Mutating a helical minibinder against Csm2

The binder covers a helical surface of the CRISPR system Cms protein Csm2 from Eubacteriales, where two tyrosines and a methionine lie among arginines and glutamates. It is a 63-residue minibinder that meets this surface with its second and third helices. All structures here are models, and every change in binding is calculated rather than measured.

Target sequence: MVLEKTNYVDKAEDVVSELVRDKEGKLLLTTTKIRSLLSMVSTIYNEVLHYPSDKLNEDIVERLKYLKMRFAYEAGREDNNKKEKKNGKKIENPIRNLIRVAEIFETIEWIGDDKQRCILFCKYMESIVAYHKFYGGKD

Starting binder: SLVEELEKAVAKALKEEPKKTVEKMFKVYKKLIKEAEDEEEVEELNKVMDKALDEYWNKIQNQ

Here is the predicted structure of the unmutated complex.
């Protein structure tokens, strides 16, 4: 996904509007389930925000690739939990759902080594968390 | 046991060259999680993997 200074907040709200809900209409995703991922995003953001170049070094690019792998791990881990069903069909687990709806893998790839794109991704993720809470999402 | 096998593999991967550490850990993890028979064994494998991934993350933050 391509993020811009003028659209990442609106895209984050759209993401939350599309996140899977249980049979009672509550957001299935909790921030507890993705706490380590959010911590890693925050750590990257803090380092990149004042980075002295428009191009990120190899170490930061490696951290972004590691973050992508951690999203995949957490999604796979969540597959082992009890699954919600709707109309006799399994509901996608909330971490896989977030990754797909927010296009997280595609967006991390889109960053490459670009500082501003990385900042936009981190702000986009923060906006998703903010709207998740606003729309009644739990910790 | 599966847990001991994963523990040995992640310990070895963390001592080796960093570029392949995560790939090696996930390769073994994926095999062993598929072989797990109950939720308790899965949870124990996940605890070992969580610790290894946190250790790796801390290592690449300090390089």
């Amino acid at each position: 996904m391509v993020l811009e200074k003028t659209n990442y907040v609106d895209k984050a709200e759209d993401v939350v509007s599309e996140l899977v809900r249980d049979k009672e209409g509550k957001l299935l995703l909790t921030t507890t389930k993705i706490r380590s991922l959010l911590s890693m995003v925050s750590t990257i953001y803090n380092e990149v925000l004042h980075y002295p170049s428009d191009k990120l070094n190899e170490d930061i690019v490696e951290r972004l690739k590691y973050l992508k792998m951690r999203f995949a791990y957490e999604a796979g881990r969540e597959d082992n939990n009890k699954k919600e069903k709707k109309n006799g069909k399994k509901i996608e687990n909330p971490i896989r759902n977030l990754i797909r709806v927010a296009e997280i893998f595609e967006t991390i790839e889109w960053i490459g080594d670009d500082k501003q794109r990385c900042i936009l991704f981190c702000k986009y993720m923060e906006s998703i968390v903010a709207y998740h809470k606003f729309y009644g999402g739990k910790d | 046991s599966l847990v001991e096998e994963l523990e040995k593999a992640v310990a070895k991967a963390l001592k080796e060259e960093p570029k392949k550490t995560v790939e090696k850990m996930f390769k073994v993890y994926k095999k062993l999680i598929k072989e797990a028979e109950d939720e308790e064994e899965v949870e124990e494998l996940n605890k070992v993997m969580d610790k290894a991934l946190d250790e790796y993350w801390n290592k690449i933050q300090n390089q």

Mutated positions always belong to the binder, and each variant is built on and compared with the best design so far.

(1) F26Y, L53F and I60V alter three hydrophobic residues. F26 lies against target M69 and Y73, L53 against Y66, R70 and Y73, and I60 against Y66, with a backbone hydrogen bond to R63. Computed binding goes down, and the starting design is kept. The variant has no reliable modelled pose, so the loss cannot be traced to one mutation.

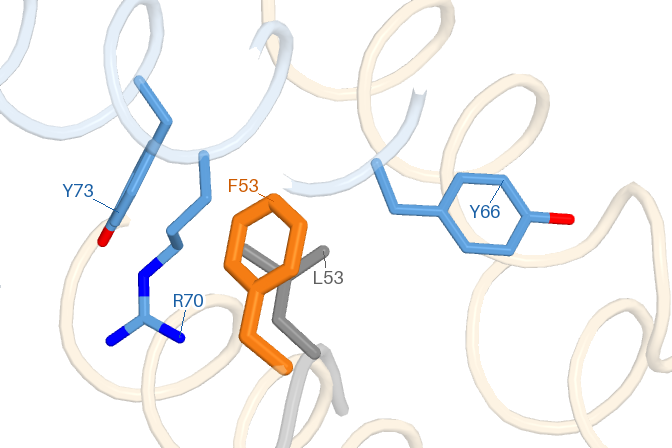
L53F beside target Y66, R70 and Y73, with the old side chain gray, the new one orange and target residues blue. Dashes in these pictures mark polar contacts in a single prediction; a bond that most other predictions lack is treated as absent in the text.

(2) Y29F and V42K accompany L53F. In the starting design Y29 rests on target Y73, V42 touches N80, and L53 spans Y66, R70 and Y73. This variant ranks far lower. Its placement is again uncertain, and although both variants so far share L53F, neither tests it alone.

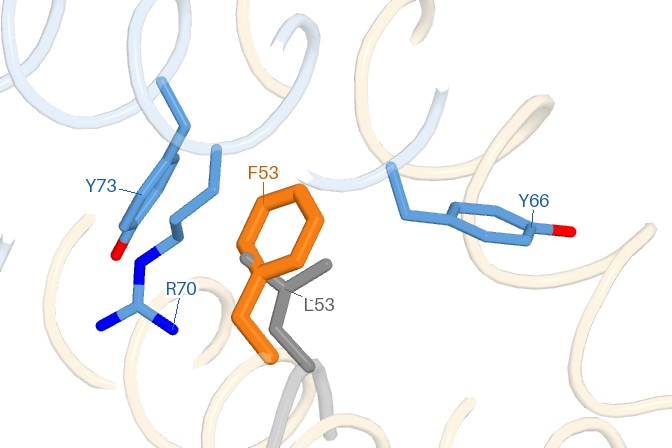
L53F with target Y66, R70 and Y73.

(3) D50N, D54E and Y56R all fall on the third helix. D50 forms a hydrogen bond with target Y73 and a salt bridge with R77, close to the like-charged E74. D54 pairs with R70, and Y56 leans on Y66. The combination is computed to be strongly unfavorable. No dependable complex emerges; losing the charge that faces R77 is one possible cause.

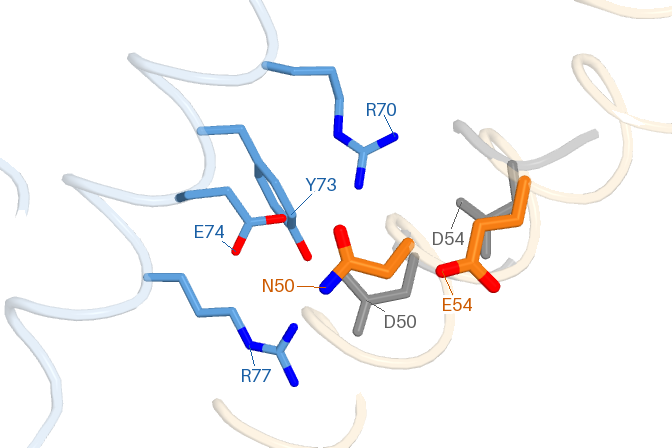
D50N and D54E laid onto the earlier design's pose, near target R70, Y73, E74 and R77.

(4) D50L alone replaces the aspartate that bonds to target Y73 and R77. Computed binding goes down sharply, and the model no longer settles on a pose. Leucine is similar in size but can make neither polar interaction, which suggests that these bonds are worth more than relief from the repulsion of E74.

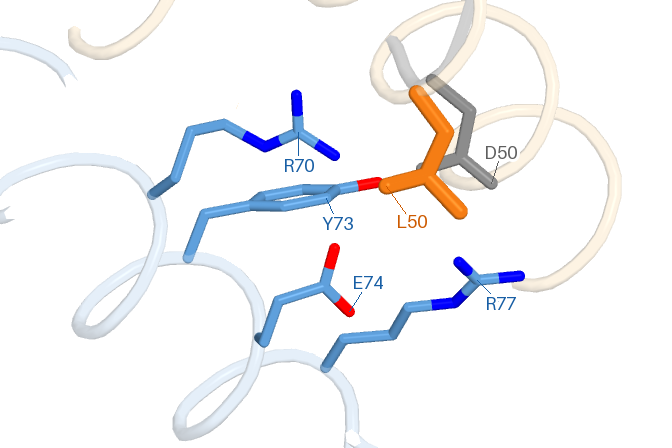
D50L superimposed on the earlier pose, with target R70, Y73, E74 and R77.

(5) E39K, L53M and Y56R change one residue with no steady target contact and two that share target Y66, with L53 also reaching R70 and Y73. The variant ranks lower. K39 stays clear of the target, M53 keeps the leucine's contacts, and R56 adds a salt bridge to E62 while still touching Y66. The contacts do not explain the decline, though flexible side chains may cover Y66 less well.

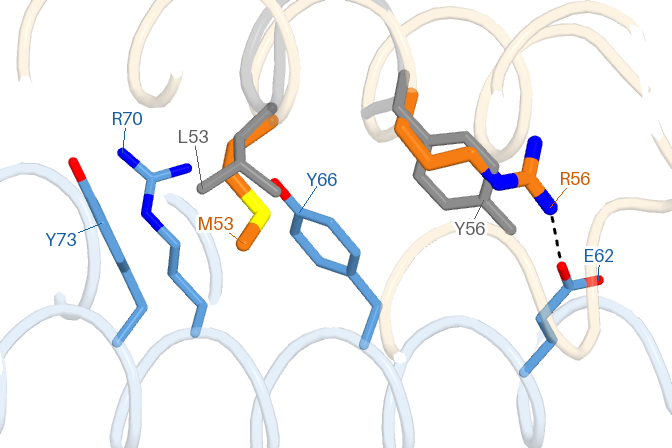
L53M and Y56R among target E62, Y66, R70 and Y73.

(6) N46D, D50V and Q61A come next. N46 lies against target R77 and has a backbone hydrogen bond with Y73, D50 bonds to both, and Q61 touches R63. Computed binding falls steeply, leaving no trustworthy pose. The loss of D50 could account for this, in which case a new aspartate one turn away is no substitute.

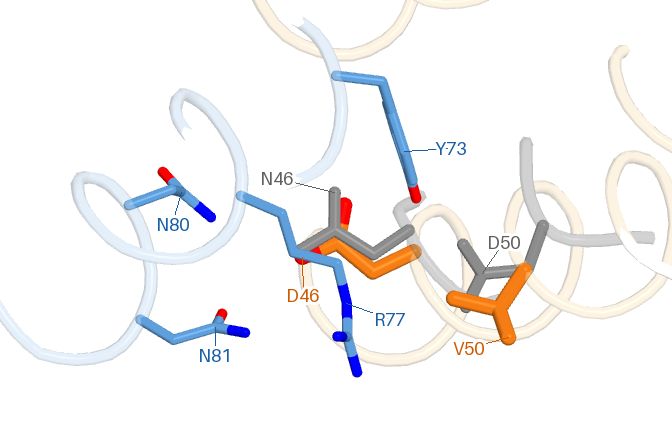
D50V and N46D near target Y73, R77, N80 and N81.

(7) Q61R replaces a glutamine near the binder's C-terminus that rests against target R63. Computed binding is essentially unchanged, and the mutation is not kept. R61 makes a backbone hydrogen bond with R63 in place of the packing contact, so this edge of the interface seems to tolerate even a like charge.

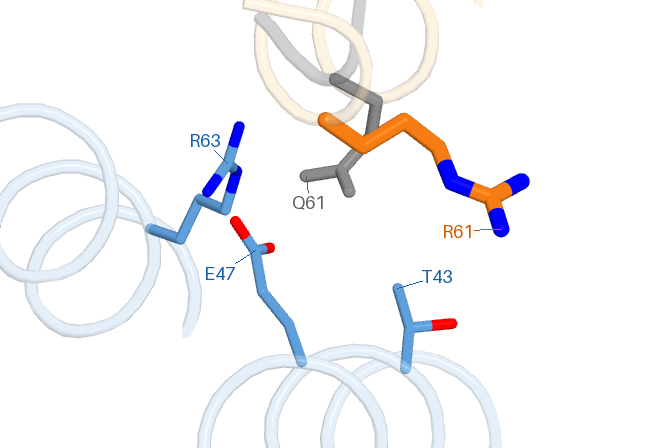
Q61R with target T43, E47 and R63.

(8) I33V, D50Y and L53P involve a residue that only grazes target N80, the aspartate bonded to Y73 and R77, and the leucine across Y66, R70 and Y73. The set is computed to be highly unfavorable, and its pose is unresolved. Besides the loss of the salt bridge, proline probably distorts the third helix, since it lacks the amide hydrogen needed for helical bonding.

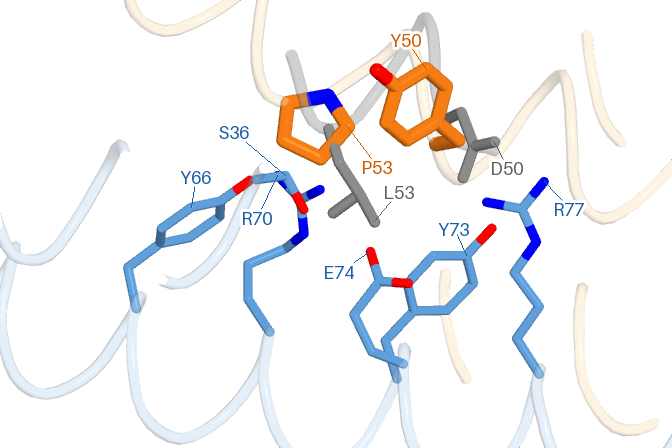
D50Y and L53P placed on the earlier pose, with target Y66, R70, Y73, E74 and R77.

(9) N46T changes only the asparagine that meets target Y73 and R77. Computed binding goes down. T46 preserves both contacts, but binder L53 stops packing against Y66 and binder W57 loses I44. The β-branched threonine may shift how the helix sits, loosening contacts several turns away.

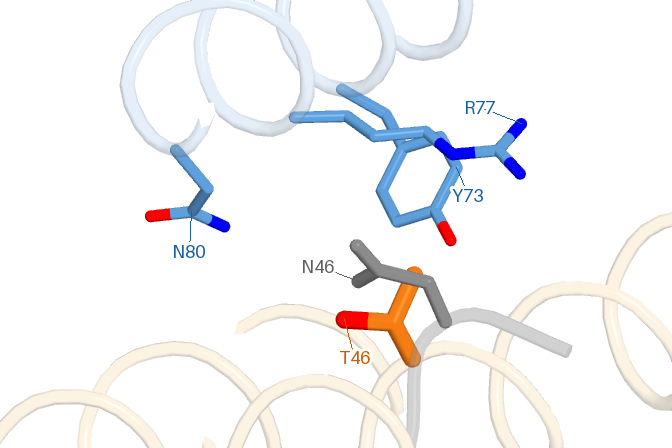
N46T beside target Y73, R77 and N80.

(10) K20G, N46Y and N58E combine two positions that have no steady contact, one of them in a loop, with the asparagine beside target Y73 and R77. Computed binding goes up, and all three are carried forward. Y46 lies along R77 and hydrogen-bonds to N80, G20 makes a backbone hydrogen bond with E62, and E58 stays free. Binder F26 gains A72 and E23 approaches the like-charged E62, while V42 loses N80 and I60 loses Y66. An aromatic ring suits an arginine neighbor, but the gain cannot be assigned to Y46 alone.

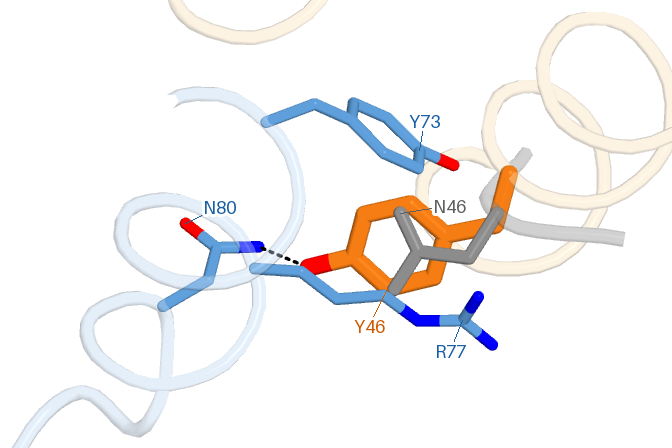
N46Y with target Y73, R77 and N80.

(11) D50I, made in this new background, replaces the aspartate that still bonds to target Y73 and R77. It ranks far below the best design so far. As with leucine, the binder cannot be placed with confidence, reinforcing the inference that this site needs a polar, probably acidic, side chain.

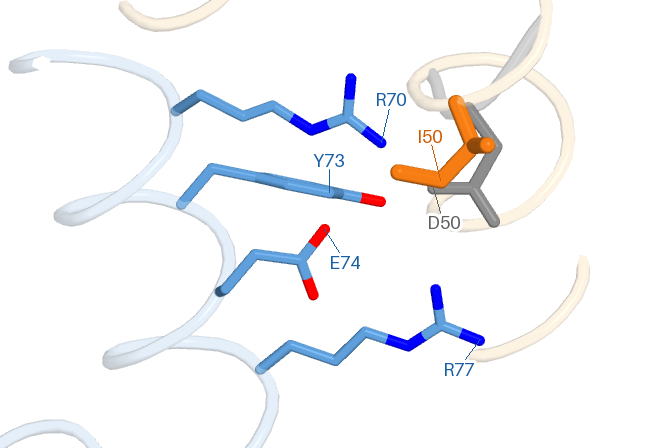
D50I overlaid on the earlier pose, with target R70, Y73, E74 and R77.

(12) K30L substitutes a second-helix lysine that has no lasting contact with the target. The ranking hardly moves, and lysine is retained. L30 makes no contact either, and although binder E23 is no longer close to target E62, this brings no evident benefit.

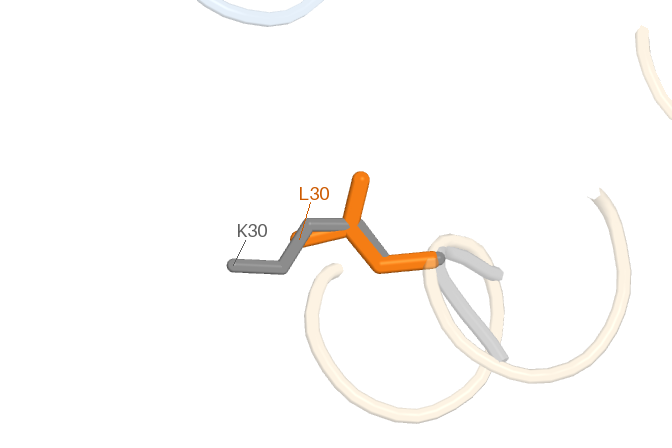
K30L, with no target residue near enough to draw.

(13) V22F enlarges a second-helix residue that sits against target Y66 and M69. The mutation is computed to be favorable and joins the best design so far. F22 has the same partners, and binder E23 is no longer near E62. Since that separation did little in variant 12, the likelier reason is that the ring covers the tyrosine and methionine more fully than valine does.

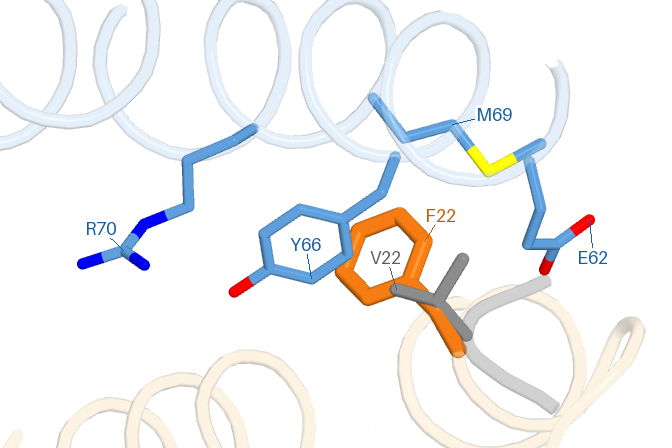
V22F against target E62, Y66, M69 and R70.

(14) E35L replaces a second-helix glutamate with no steady partner on the target. Computed binding stays about level, so the mutation is dropped. L35 also remains out of contact, and binder F26 loses A72. As at position 30, a hydrophobic side chain appears to add little when it has nothing on the target to cover.

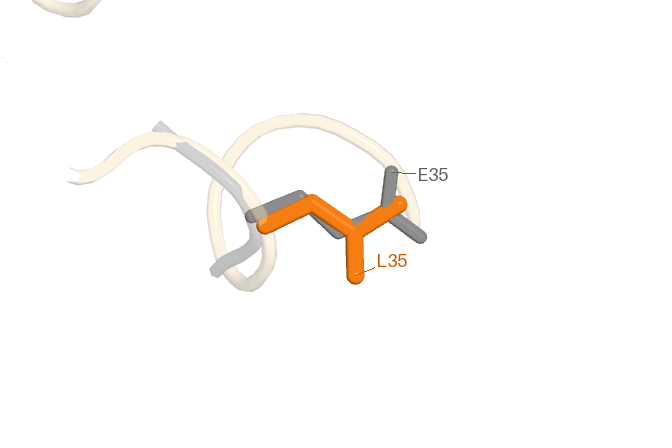
E35L, with no target residue within drawing range.

(15) Y29F, Y46Q and I60L span the interface. Y29 touches target Y73, Y46 lies along R77 and hydrogen-bonds to its backbone and to N80, and I60 contacts R63. The variant ranks much lower. F29 keeps Y73, and L60 keeps a backbone hydrogen bond with R63 while packing against Y66, but Q46 touches R77 without either hydrogen bond. Binder E23 gains a salt bridge to K65, whereas G20 loses E62, F26 loses A72 and L53 stops packing against Y66. Removing the ring at 46 is a plausible cause, though not an isolated one.

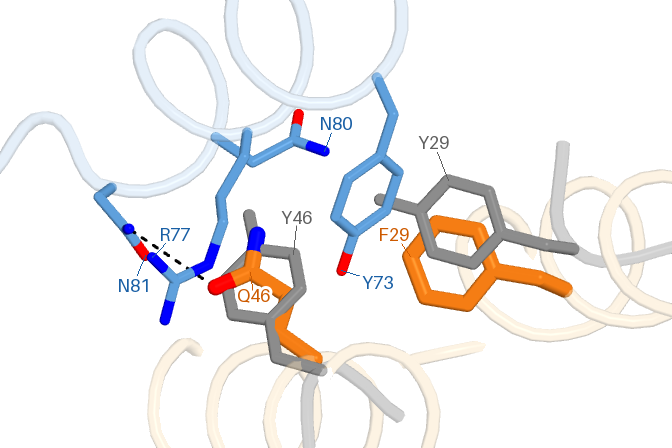
Y46Q and Y29F near target Y73, R77, N80 and N81.

(16) M49R, D50S and I60P replace a methionine resting on target Y73, the aspartate bonded to Y73 and R77, and the isoleucine beside R63. Computed binding goes down by a wide margin, and no convincing pose is found. Each mutation is a potential liability: arginine brings positive charge to an arginine-rich surface, serine cannot form the salt bridge, and proline disfavors the helix.

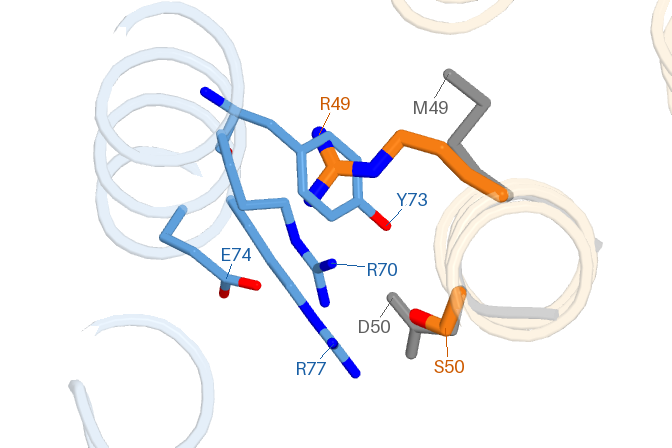
M49R and D50S mapped onto the earlier pose, with target R70, Y73, E74 and R77.

(17) P18E, Y29F and L53F alter a loop proline that just brushes target E62, the tyrosine on Y73, and the leucine across Y66, R70 and Y73. Computed binding goes up substantially, and all three are kept. E18 makes no steady contact, F29 stays on Y73, and F53 adds M69 to the leucine's partners. Binder Y46 now packs against Y73, and both it and D50 gain backbone hydrogen bonds with that residue. Meanwhile F26 loses A72, Y46 loses N80, and D54 loses its salt bridge to R70. A fuller aromatic cluster may explain the gain, but Y29F and L53F also appeared together in variant 2, so their effect probably depends on the accompanying residues.

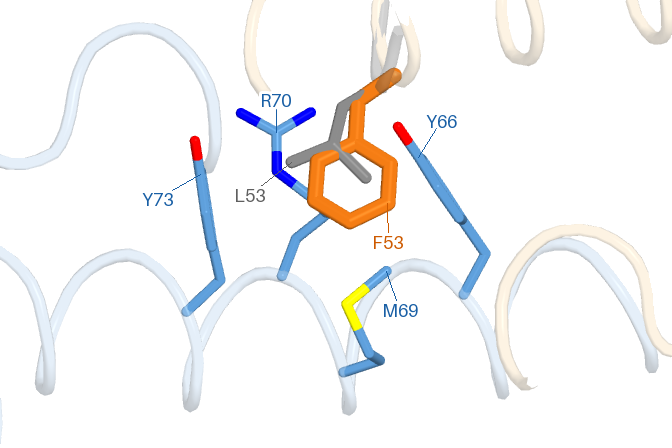
L53F among target Y66, M69, R70 and Y73.

Variant 17 is the best design overall, with a confidently modelled interface and predicted binding far above that of the start. It carries P18E, K20G, V22F, Y29F, N46Y, L53F and N58E.

Final binder: SLVEELEKAVAKALKEEEKGTFEKMFKVFKKLIKEAEDEEEVEELYKVMDKAFDEYWEKIQNQ

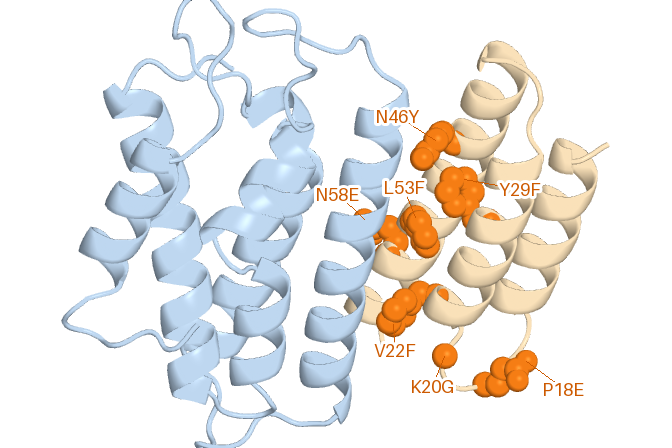
The final complex, with the target pale blue, the binder pale orange and side chains that differ from the start shown as orange spheres.

For this target, the predictions favor a largely aromatic face over Y66, M69 and Y73, combined with an acidic anchor. That anchor is binder D50, which bonds to target Y73 and R77; every variant that replaces it ranks far lower, although only leucine and isoleucine are tested alone. Phenylalanine at binder position 22 is favorable by itself, while Y46, F29 and F53 are supported only in combination. Binder F26, M49 and Y56 complete the cover over the tyrosines, and W57, which is never varied, reaches target M40, T43, I44, R63 and Y66.

The predictions argue against removing the aspartate at 50, against threonine at 46 and, less directly, against proline in the third helix. They show little to gain from leucines away from the interface, and the variants that add salt bridges to target E62 or K65 rank lower despite them.